The starting design is a nanobody that sits against a helix and the neighbouring loops and strands of its target, the UPF0102 protein ENP65_01200 from a Dehalococcoidia bacterium. All structures and binding outcomes here are computed predictions, not measurements.

Target sequence: MSRTGEAGRQAERAARDYLVGQGYTVREVNFRTRLGEVDIIAEKDGCVVFVEVRARRAGGLAGPAESVTPRKLWRLVQAALEYRANRPELPPQVRFDFIGVELDGAGRPRRLDHIENILEAPPGLI

Starting nanobody: QVQLVESGGGSVQPGESLRLSCQASGRISDFAVVAWYRQAPGKQRELVARIYKGGFSDYGDSAWGRFTISRDNTRNTVYLQMTSLNVEDTAVYYCNGRILSERGRQGYIDYWGRGTQVTVSS

In silico complex, binder last:
């Protein structure tokens, strides 16, 4: 996308504000390692949540299966493994979520879809 | 020191409407989210409505379809328009705002108003 950086940043800000409003602790944004990346890392109710965020145009409201490829899921898991490896204090439960943000022409969020638990991983495996 | 001050509460009859106001001493546009909560005597505080910085809103179950949250940045005010009120809506209504901050334990600082009483009775 020719505006991926700007649209991506706008979507990430909207997702962060949303998560804060939902009572999550936002631990980190834009966590990257050699093998993986995660847009937002948050925590709520004893669960560490790794969030993939995608900006969308009107009419592009496809679900996680159409927006999150197997490669992206693999990279998300790798980032989660790295994040937890150096942070033994984190709660043991892990969840992977998707947030789709529909932006208008001015870059304002018009709609936000939060889909919890897009990847089933046993607690403690990661 | 940001302060949030609620107003517009009062006593009304079932079926009537009220509009609550939450005015910020700072810039209301600095909040990541502004919300209305309510608490009836002996009950837990519950979400009524939220409005996010970008203008997106969501609602608690009790408010769905009857209440509307809105924001006026020039007046530094968030409103809660309540319609079709019933006795179960009787509560103290609190304004809450969250500002992103590195100083906050959760990455934000919570601000709470003192509340405004809404009473619905025949």
């Amino acid at each position: 996308m020719s505006r991926t950086g700007e649209a991506g940043r706008q979507a990430e800000r909207a997702a962060r504000d949303y998560l804060v409003g939902q009572g999550y602790t936002v631990r980190e944004v834009n966590f990257r390692t050699r093998l993986g990346e995660v847009d937002i890392i948050a925590e709520k109710d004893g669960c560490v949540v790794f969030v993939e965020v995608r900006a969308r145009r009107a009419g592009g409201l496809a679900g996680p299966a159409e927006s999150v490829t197997p490669r992206k899921l693999w990279r998300l898991v790798q980032a989660a493994l790295e994040y937890r490896a150096n942070r033994p204090e984190l709660p043991p439960q892990v969840r992977f979520d998707f947030i789709g943000v529909e932006l208008d022409g001015a870059g304002r969020p018009r709609r936000l879809d939060h889909i919890e638990n897009i990847l089933e991983a046993p607690p403690g495996l990661i | 020191q940001v302060q949030l001050v609620e107003s517009g509460g009062g006593s009304v009859q079932p079926g009537e409407s009220l509009r609550l106001s939450c005015q910020a001493s700072g810039r209301i546009s600095d909040f990541a989210v502004v919300a209305w909560y309510r608490q009836a005597p002996g009950k837990q505080r519950e979400l009524v409505a939220r409005i996010y910085k970008g203008g997106f809103s969501d609602y608690g179950d009790s408010a769905w379809g009857r209440f509307t949250i809105s924001r006026d940045n020039t007046r530094n005010t968030v409103y809660l328009q309540m319609t079709s009120l019933n006795v179960e809506d009787t509560a103290v209504y609190y304004c809450n705002g969250r500002i992103l901050s590195e100083r906050g334990r959760q990455g934000y600082i919570d601000y709470w108003g003192r509340g405004t009483q809404v009473t619905v009775s025949s």

Residues are numbered sequentially along each chain, not by an antibody scheme. In the binder's CDR1, Ala32 rests on target Asp17 and Val33 on target Gly21. In CDR2, Tyr52 lies against target Asp17 and Tyr18 and, like binder Asp58, hydrogen-bonds to target Gln22. Binder Arg50 hydrogen-bonds to the backbone of target Gly21, and Phe56 reaches target Leu112. CDR3 gathers Arg98, Leu100 and Tyr108 around target Val20, while Gln106 meets target Thr25. Each trial alters the best design so far, called the parent.

What does A32V do in CDR1?

It scores above the starting design and becomes the parent. Alanine touches only target Asp17, whereas valine also reaches target Val20, probably burying more of the helix's nonpolar surface. Elsewhere, binder Phe56 gains contact with target Pro109 and Arg111, and binder Gln106 leaves target Thr25.

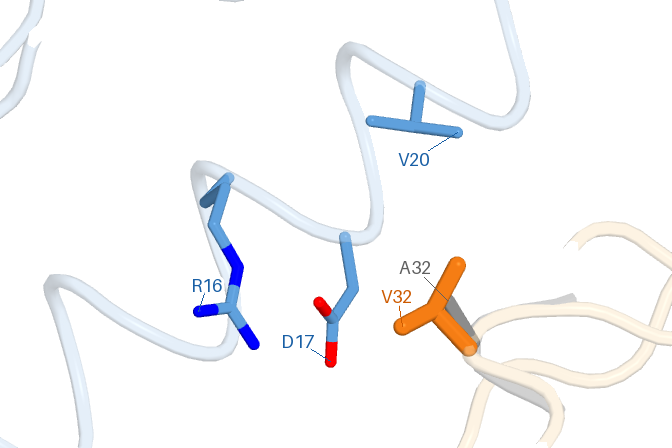
A32V beside target Arg16, Asp17 and Val20, with the old side chain gray, the new one orange and target residues blue. Here and below, any dashes link polar atoms that lie close in one sampled model; the text follows the consensus of the predictions, so the two can differ.

How does K53R fare in CDR2?

This substitution scores above the parent and is carried forward. Lysine only grazes target Asp17, but arginine forms a salt bridge with it. Both are positive, so the gain plausibly comes from arginine's longer reach and broad guanidinium group. That seems to outweigh the nearby like charge of target Arg16, which also loses its contact with binder Leu100.

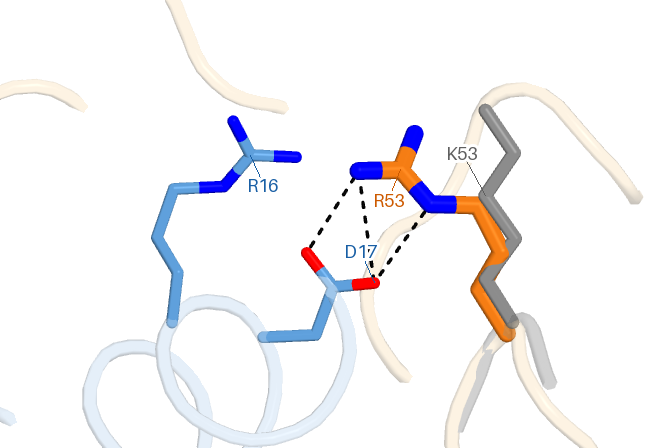
K53R with target Arg16 and Asp17.

What happens when G55V in CDR2 is paired with L100F in CDR3?

The pair scores far below the parent and is dropped. In the parent, Gly55 brushes target Pro109 and Leu100 lies on target Val20. The variant has no reliable predicted placement. Valine may restrict a turn that needs glycine's flexibility, or phenylalanine may crowd the helix, but their effects cannot be separated.

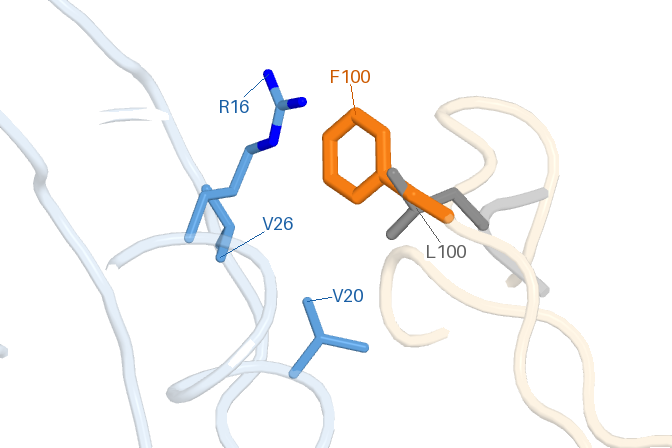
L100F with target Arg16, Val20 and Val26.

What comes of Y52D in CDR2?

The design falls far below the parent. Tyrosine spreads over target Asp17, Tyr18 and Gly21 and hydrogen-bonds to Gln22. With aspartate, the nanobody cannot be placed with confidence. The short side chain probably gives up the ring's coverage, and it would also bring a negative charge near target Asp17.

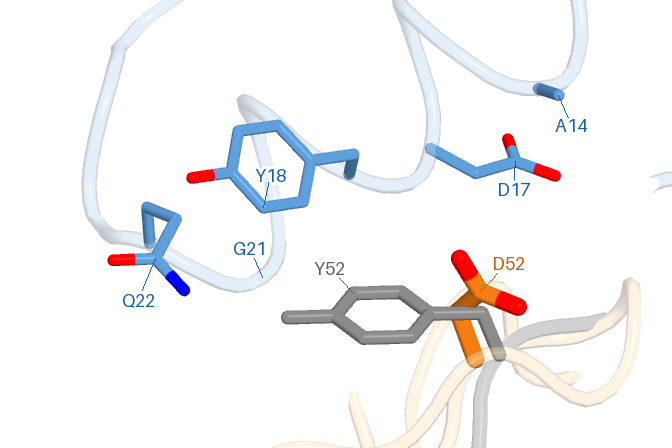
Y52D with target Ala14, Asp17, Tyr18, Gly21 and Gln22.

How does F56V, further along CDR2, compare?

It scores about level with the parent, which is retained. Phenylalanine contacts target Tyr18, Arg111 and Leu112, while valine settles on target Pro109 instead. A smaller nonpolar group apparently finds comparable support on this patch, so a ring seems unnecessary.

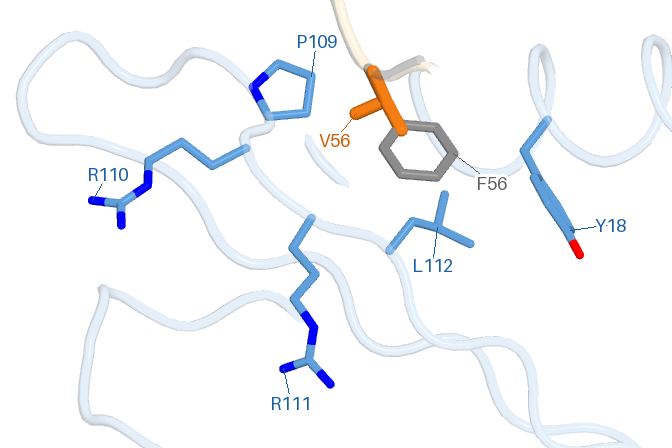
F56V with target Tyr18, Pro109, Arg110, Arg111 and Leu112.

What is the effect of Y52Q?

This variant scores far below the parent and has no dependable pose. Glutamine is neutral and could in principle hydrogen-bond to target Gln22, but it lacks the flat face that tyrosine lays along the helix. Charge repulsion alone is therefore unlikely to explain the aspartate result.

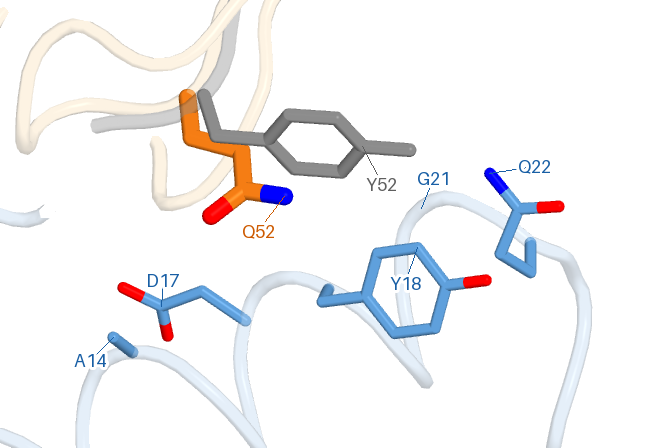
Y52Q with target Ala14, Asp17, Tyr18, Gly21 and Gln22.

Where does R53F leave the design?

It ends up far below the parent, so arginine stays. Phenylalanine cannot form the salt bridge to target Asp17, and no convincing complex emerges. A nonpolar ring is probably a poor match for the charged surface of target Arg16 and Asp17.

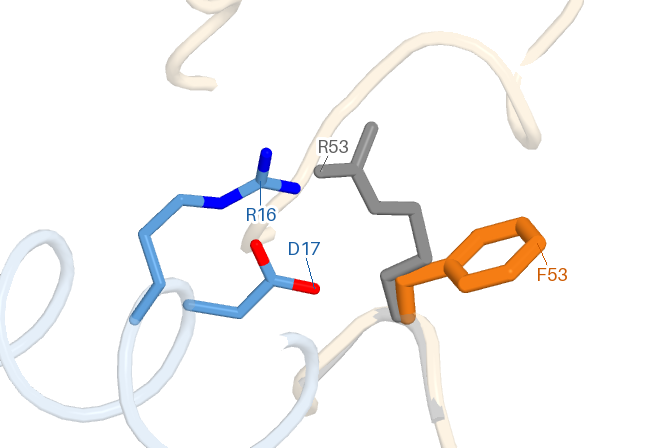
R53F with target Arg16 and Asp17.

What do F56L and D58N do together in CDR2?

They score about the same as the parent and are not adopted. Leucine keeps phenylalanine's contacts with target Arg111 and Leu112, trading Tyr18 for Pro109. Binder Asp58 only skims target Gln22 in this parent, and asparagine makes no lasting contact, so there may be little to lose there.

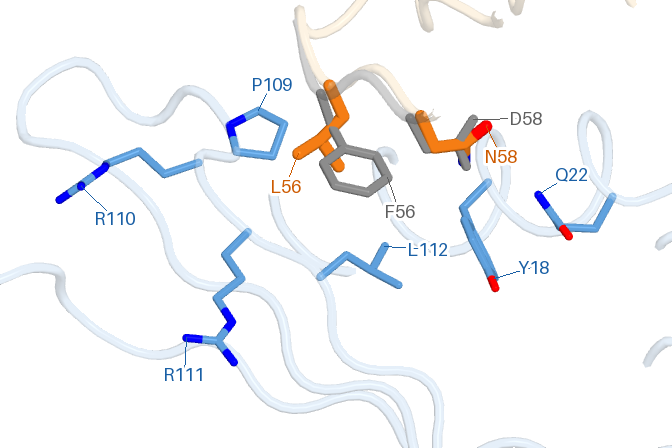
F56L and D58N with target Tyr18, Gln22, Pro109, Arg110, Arg111 and Leu112.

And what if F56L is combined with V33A in CDR1?

The combination scores above the parent, and both substitutions are carried forward. Leucine gives up target Tyr18 and lies along Pro109, Arg110, Arg111 and Leu112. Alanine only just reaches target Gly21, where valine rested. Meanwhile, binder Arg50 now presses on that glycine, and binder Asp58 hydrogen-bonds to target Gln22 again. The smaller residue at 33 may let CDR2 settle closer to the helix, but neither substitution is tested alone, so the credit belongs to the pair.

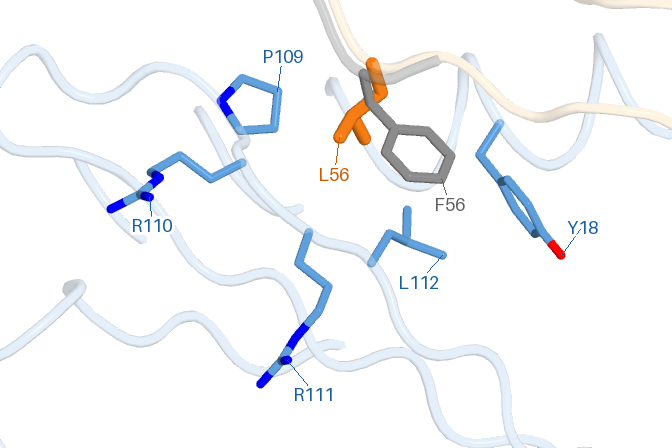
F56L with target Tyr18, Pro109, Arg110, Arg111 and Leu112.

How does the new parent respond to A33F with L56A?

The result scores far below it, with no trustworthy pose. Phenylalanine may be too bulky for the space facing target Gly21, and alanine may be too short to replace leucine along target Pro109 to Leu112. Either or both could be responsible.

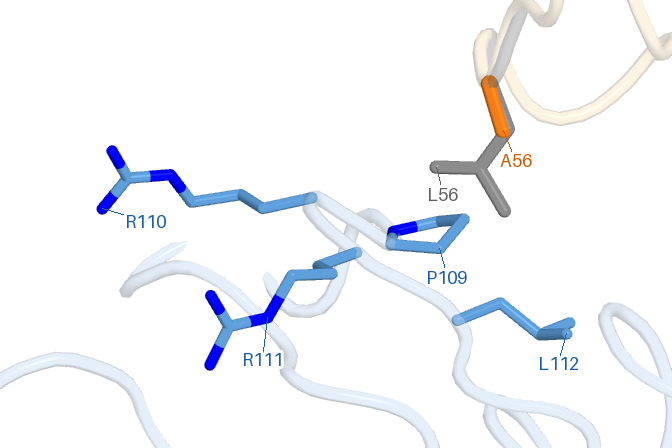
L56A, laid onto the parent's pose, with target Pro109, Arg110, Arg111 and Leu112.

What about L56S on its own?

Serine puts the design far below the parent and leaves its placement uncertain. Leucine's patch, target Pro109 to Leu112, offers proline, leucine and the hydrocarbon stems of arginines. A small polar side chain probably covers too little of that surface.

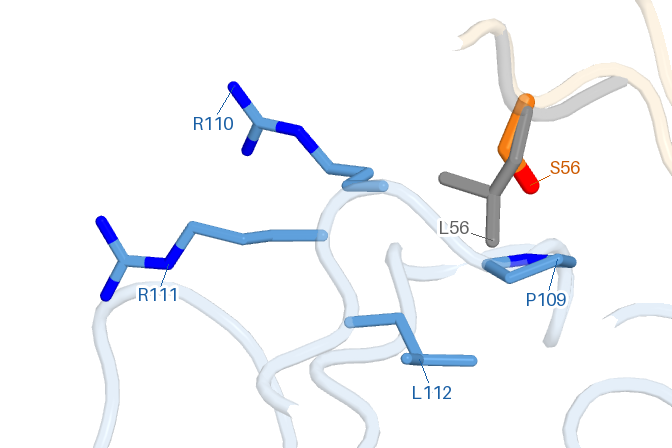
L56S, laid onto the parent's pose, with target Pro109, Arg110, Arg111 and Leu112.

How does Y52R turn out?

It scores far below the parent, and the prediction gives no settled complex. Arginine is large and can donate hydrogen bonds, but it is flexible and charged. It apparently cannot reproduce tyrosine's fit across target Asp17, Tyr18, Gly21 and Gln22.

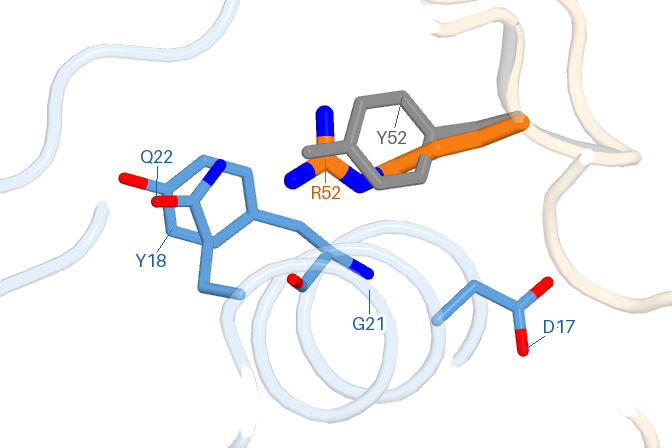
Y52R, laid onto the parent's pose, with target Asp17, Tyr18, Gly21 and Gln22.

What follows from V32I together with Y52Q?

Together they score far below the parent. Val32 normally sits on target Asp17 and Val20, with binder Tyr52 on the same helix, but the variant's contacts cannot be read reliably. Y52Q alone caused a large drop in an earlier parent and could account for this one, so little is learned about isoleucine.

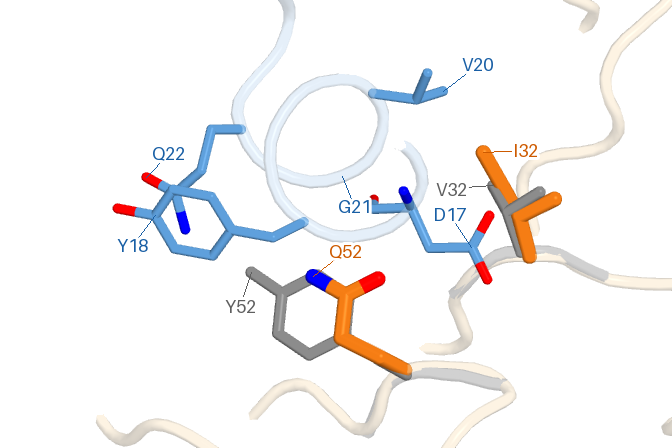
Y52Q and V32I, laid onto the parent's pose, with target Asp17, Tyr18, Val20, Gly21 and Gln22.

What does Y108V do in CDR3?

It scores below the parent and is set aside. Tyrosine lies against target Val20 and Gly23 and hydrogen-bonds to the Gly23 backbone, whereas valine scarcely reaches Val20. Binder Gln106 also loses a backbone hydrogen bond to target Thr25, though it gains contact with Val26. Tyrosine's length and hydroxyl group probably help hold CDR3 at the end of the helix.

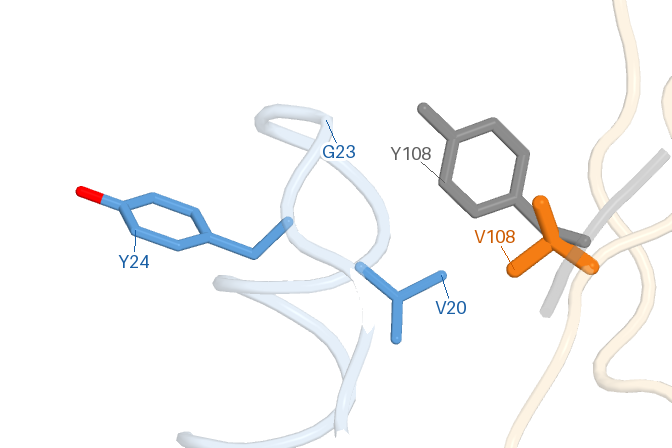
Y108V with target Val20, Gly23 and Tyr24.

Where does L56V stand?

It scores roughly even with the parent, which keeps its leucine. Valine still touches target Pro109 and Arg111, though no longer Arg110 or Leu112. Set beside the serine result, this suggests that some nonpolar bulk matters more here than exact shape.

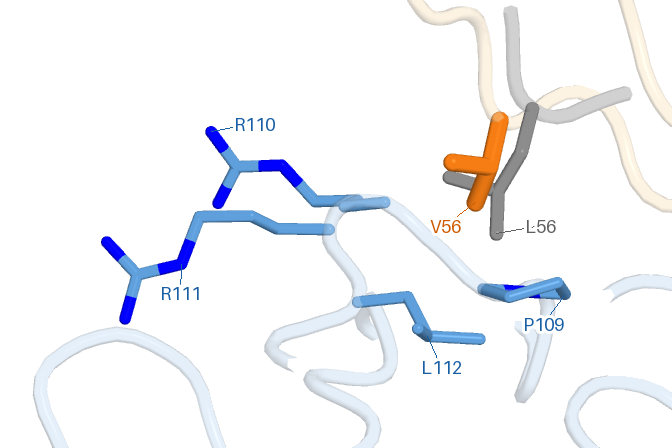
L56V with target Pro109, Arg110, Arg111 and Leu112.

What happens with R98W in CDR3?

The variant scores below the parent and is not kept. Arginine rests on target Val20 and hydrogen-bonds to the backbone of Val20 and Gly21. With tryptophan, the nanobody takes a different pose, and the new ring meets target Ala80, Leu81, Val94 and Phe96. Arginine probably suits the exposed carbonyls at the helix end and helps fix the original orientation.

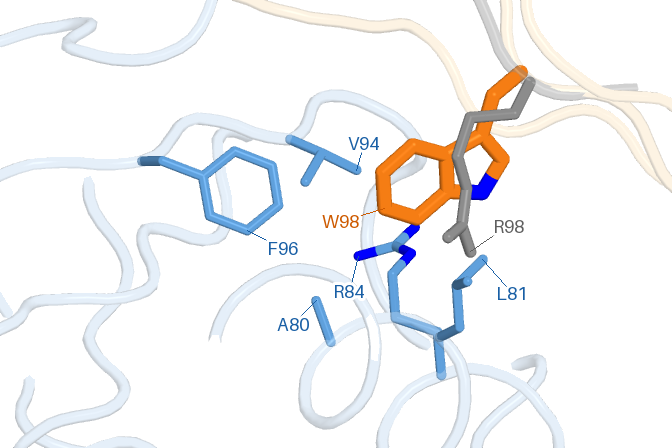
R98W, with the parent laid onto the new pose, beside target Ala80, Leu81, Arg84, Val94 and Phe96.

Which design is best overall?

It is the one carrying A32V, V33A, K53R and F56L. It scores far above the starting design, and its interface is predicted with moderate confidence.

Final nanobody: QVQLVESGGGSVQPGESLRLSCQASGRISDFVAVAWYRQAPGKQRELVARIYRGGLSDYGDSAWGRFTISRDNTRNTVYLQMTSLNVEDTAVYYCNGRILSERGRQGYIDYWGRGTQVTVSS

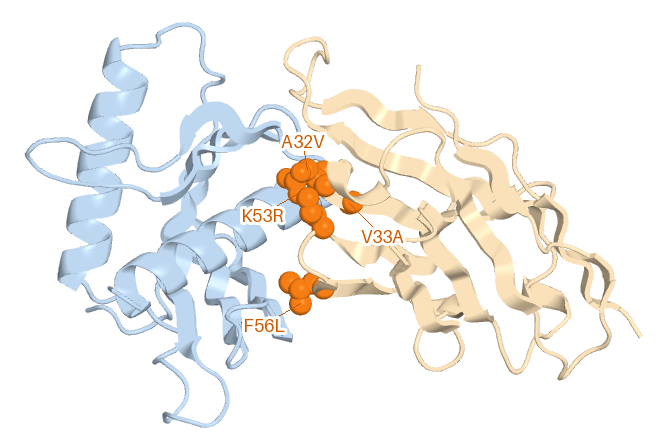
The whole final complex, with the target pale blue, the binder pale orange and the side chains that differ from the start as orange spheres.

What does this target want from a binder?

The predictions favor a binder that covers the target helix from Asp17 to Gln22 and the adjacent patch from Pro109 to Leu112. In CDR2, they favor tyrosine at 52 for its ring and its hydrogen bond to target Gln22, arginine at 53 for the salt bridge to target Asp17, and a nonpolar side chain at 56, whether leucine, valine or phenylalanine. In CDR1, valine is preferred to alanine at 32, and alanine at 33 does well when paired with Leu56. In CDR3, Arg98 and Tyr108 cover target Val20 and hydrogen-bond to the backbone around the helix end.

The predictions argue against replacing binder Tyr52 with a polar or charged non-aromatic residue, putting phenylalanine at 53 or tryptophan at 98, and shrinking 56 to serine or 108 to valine. G55V with L100F and A33F with L56A are also disfavored, though they are judged only as pairs.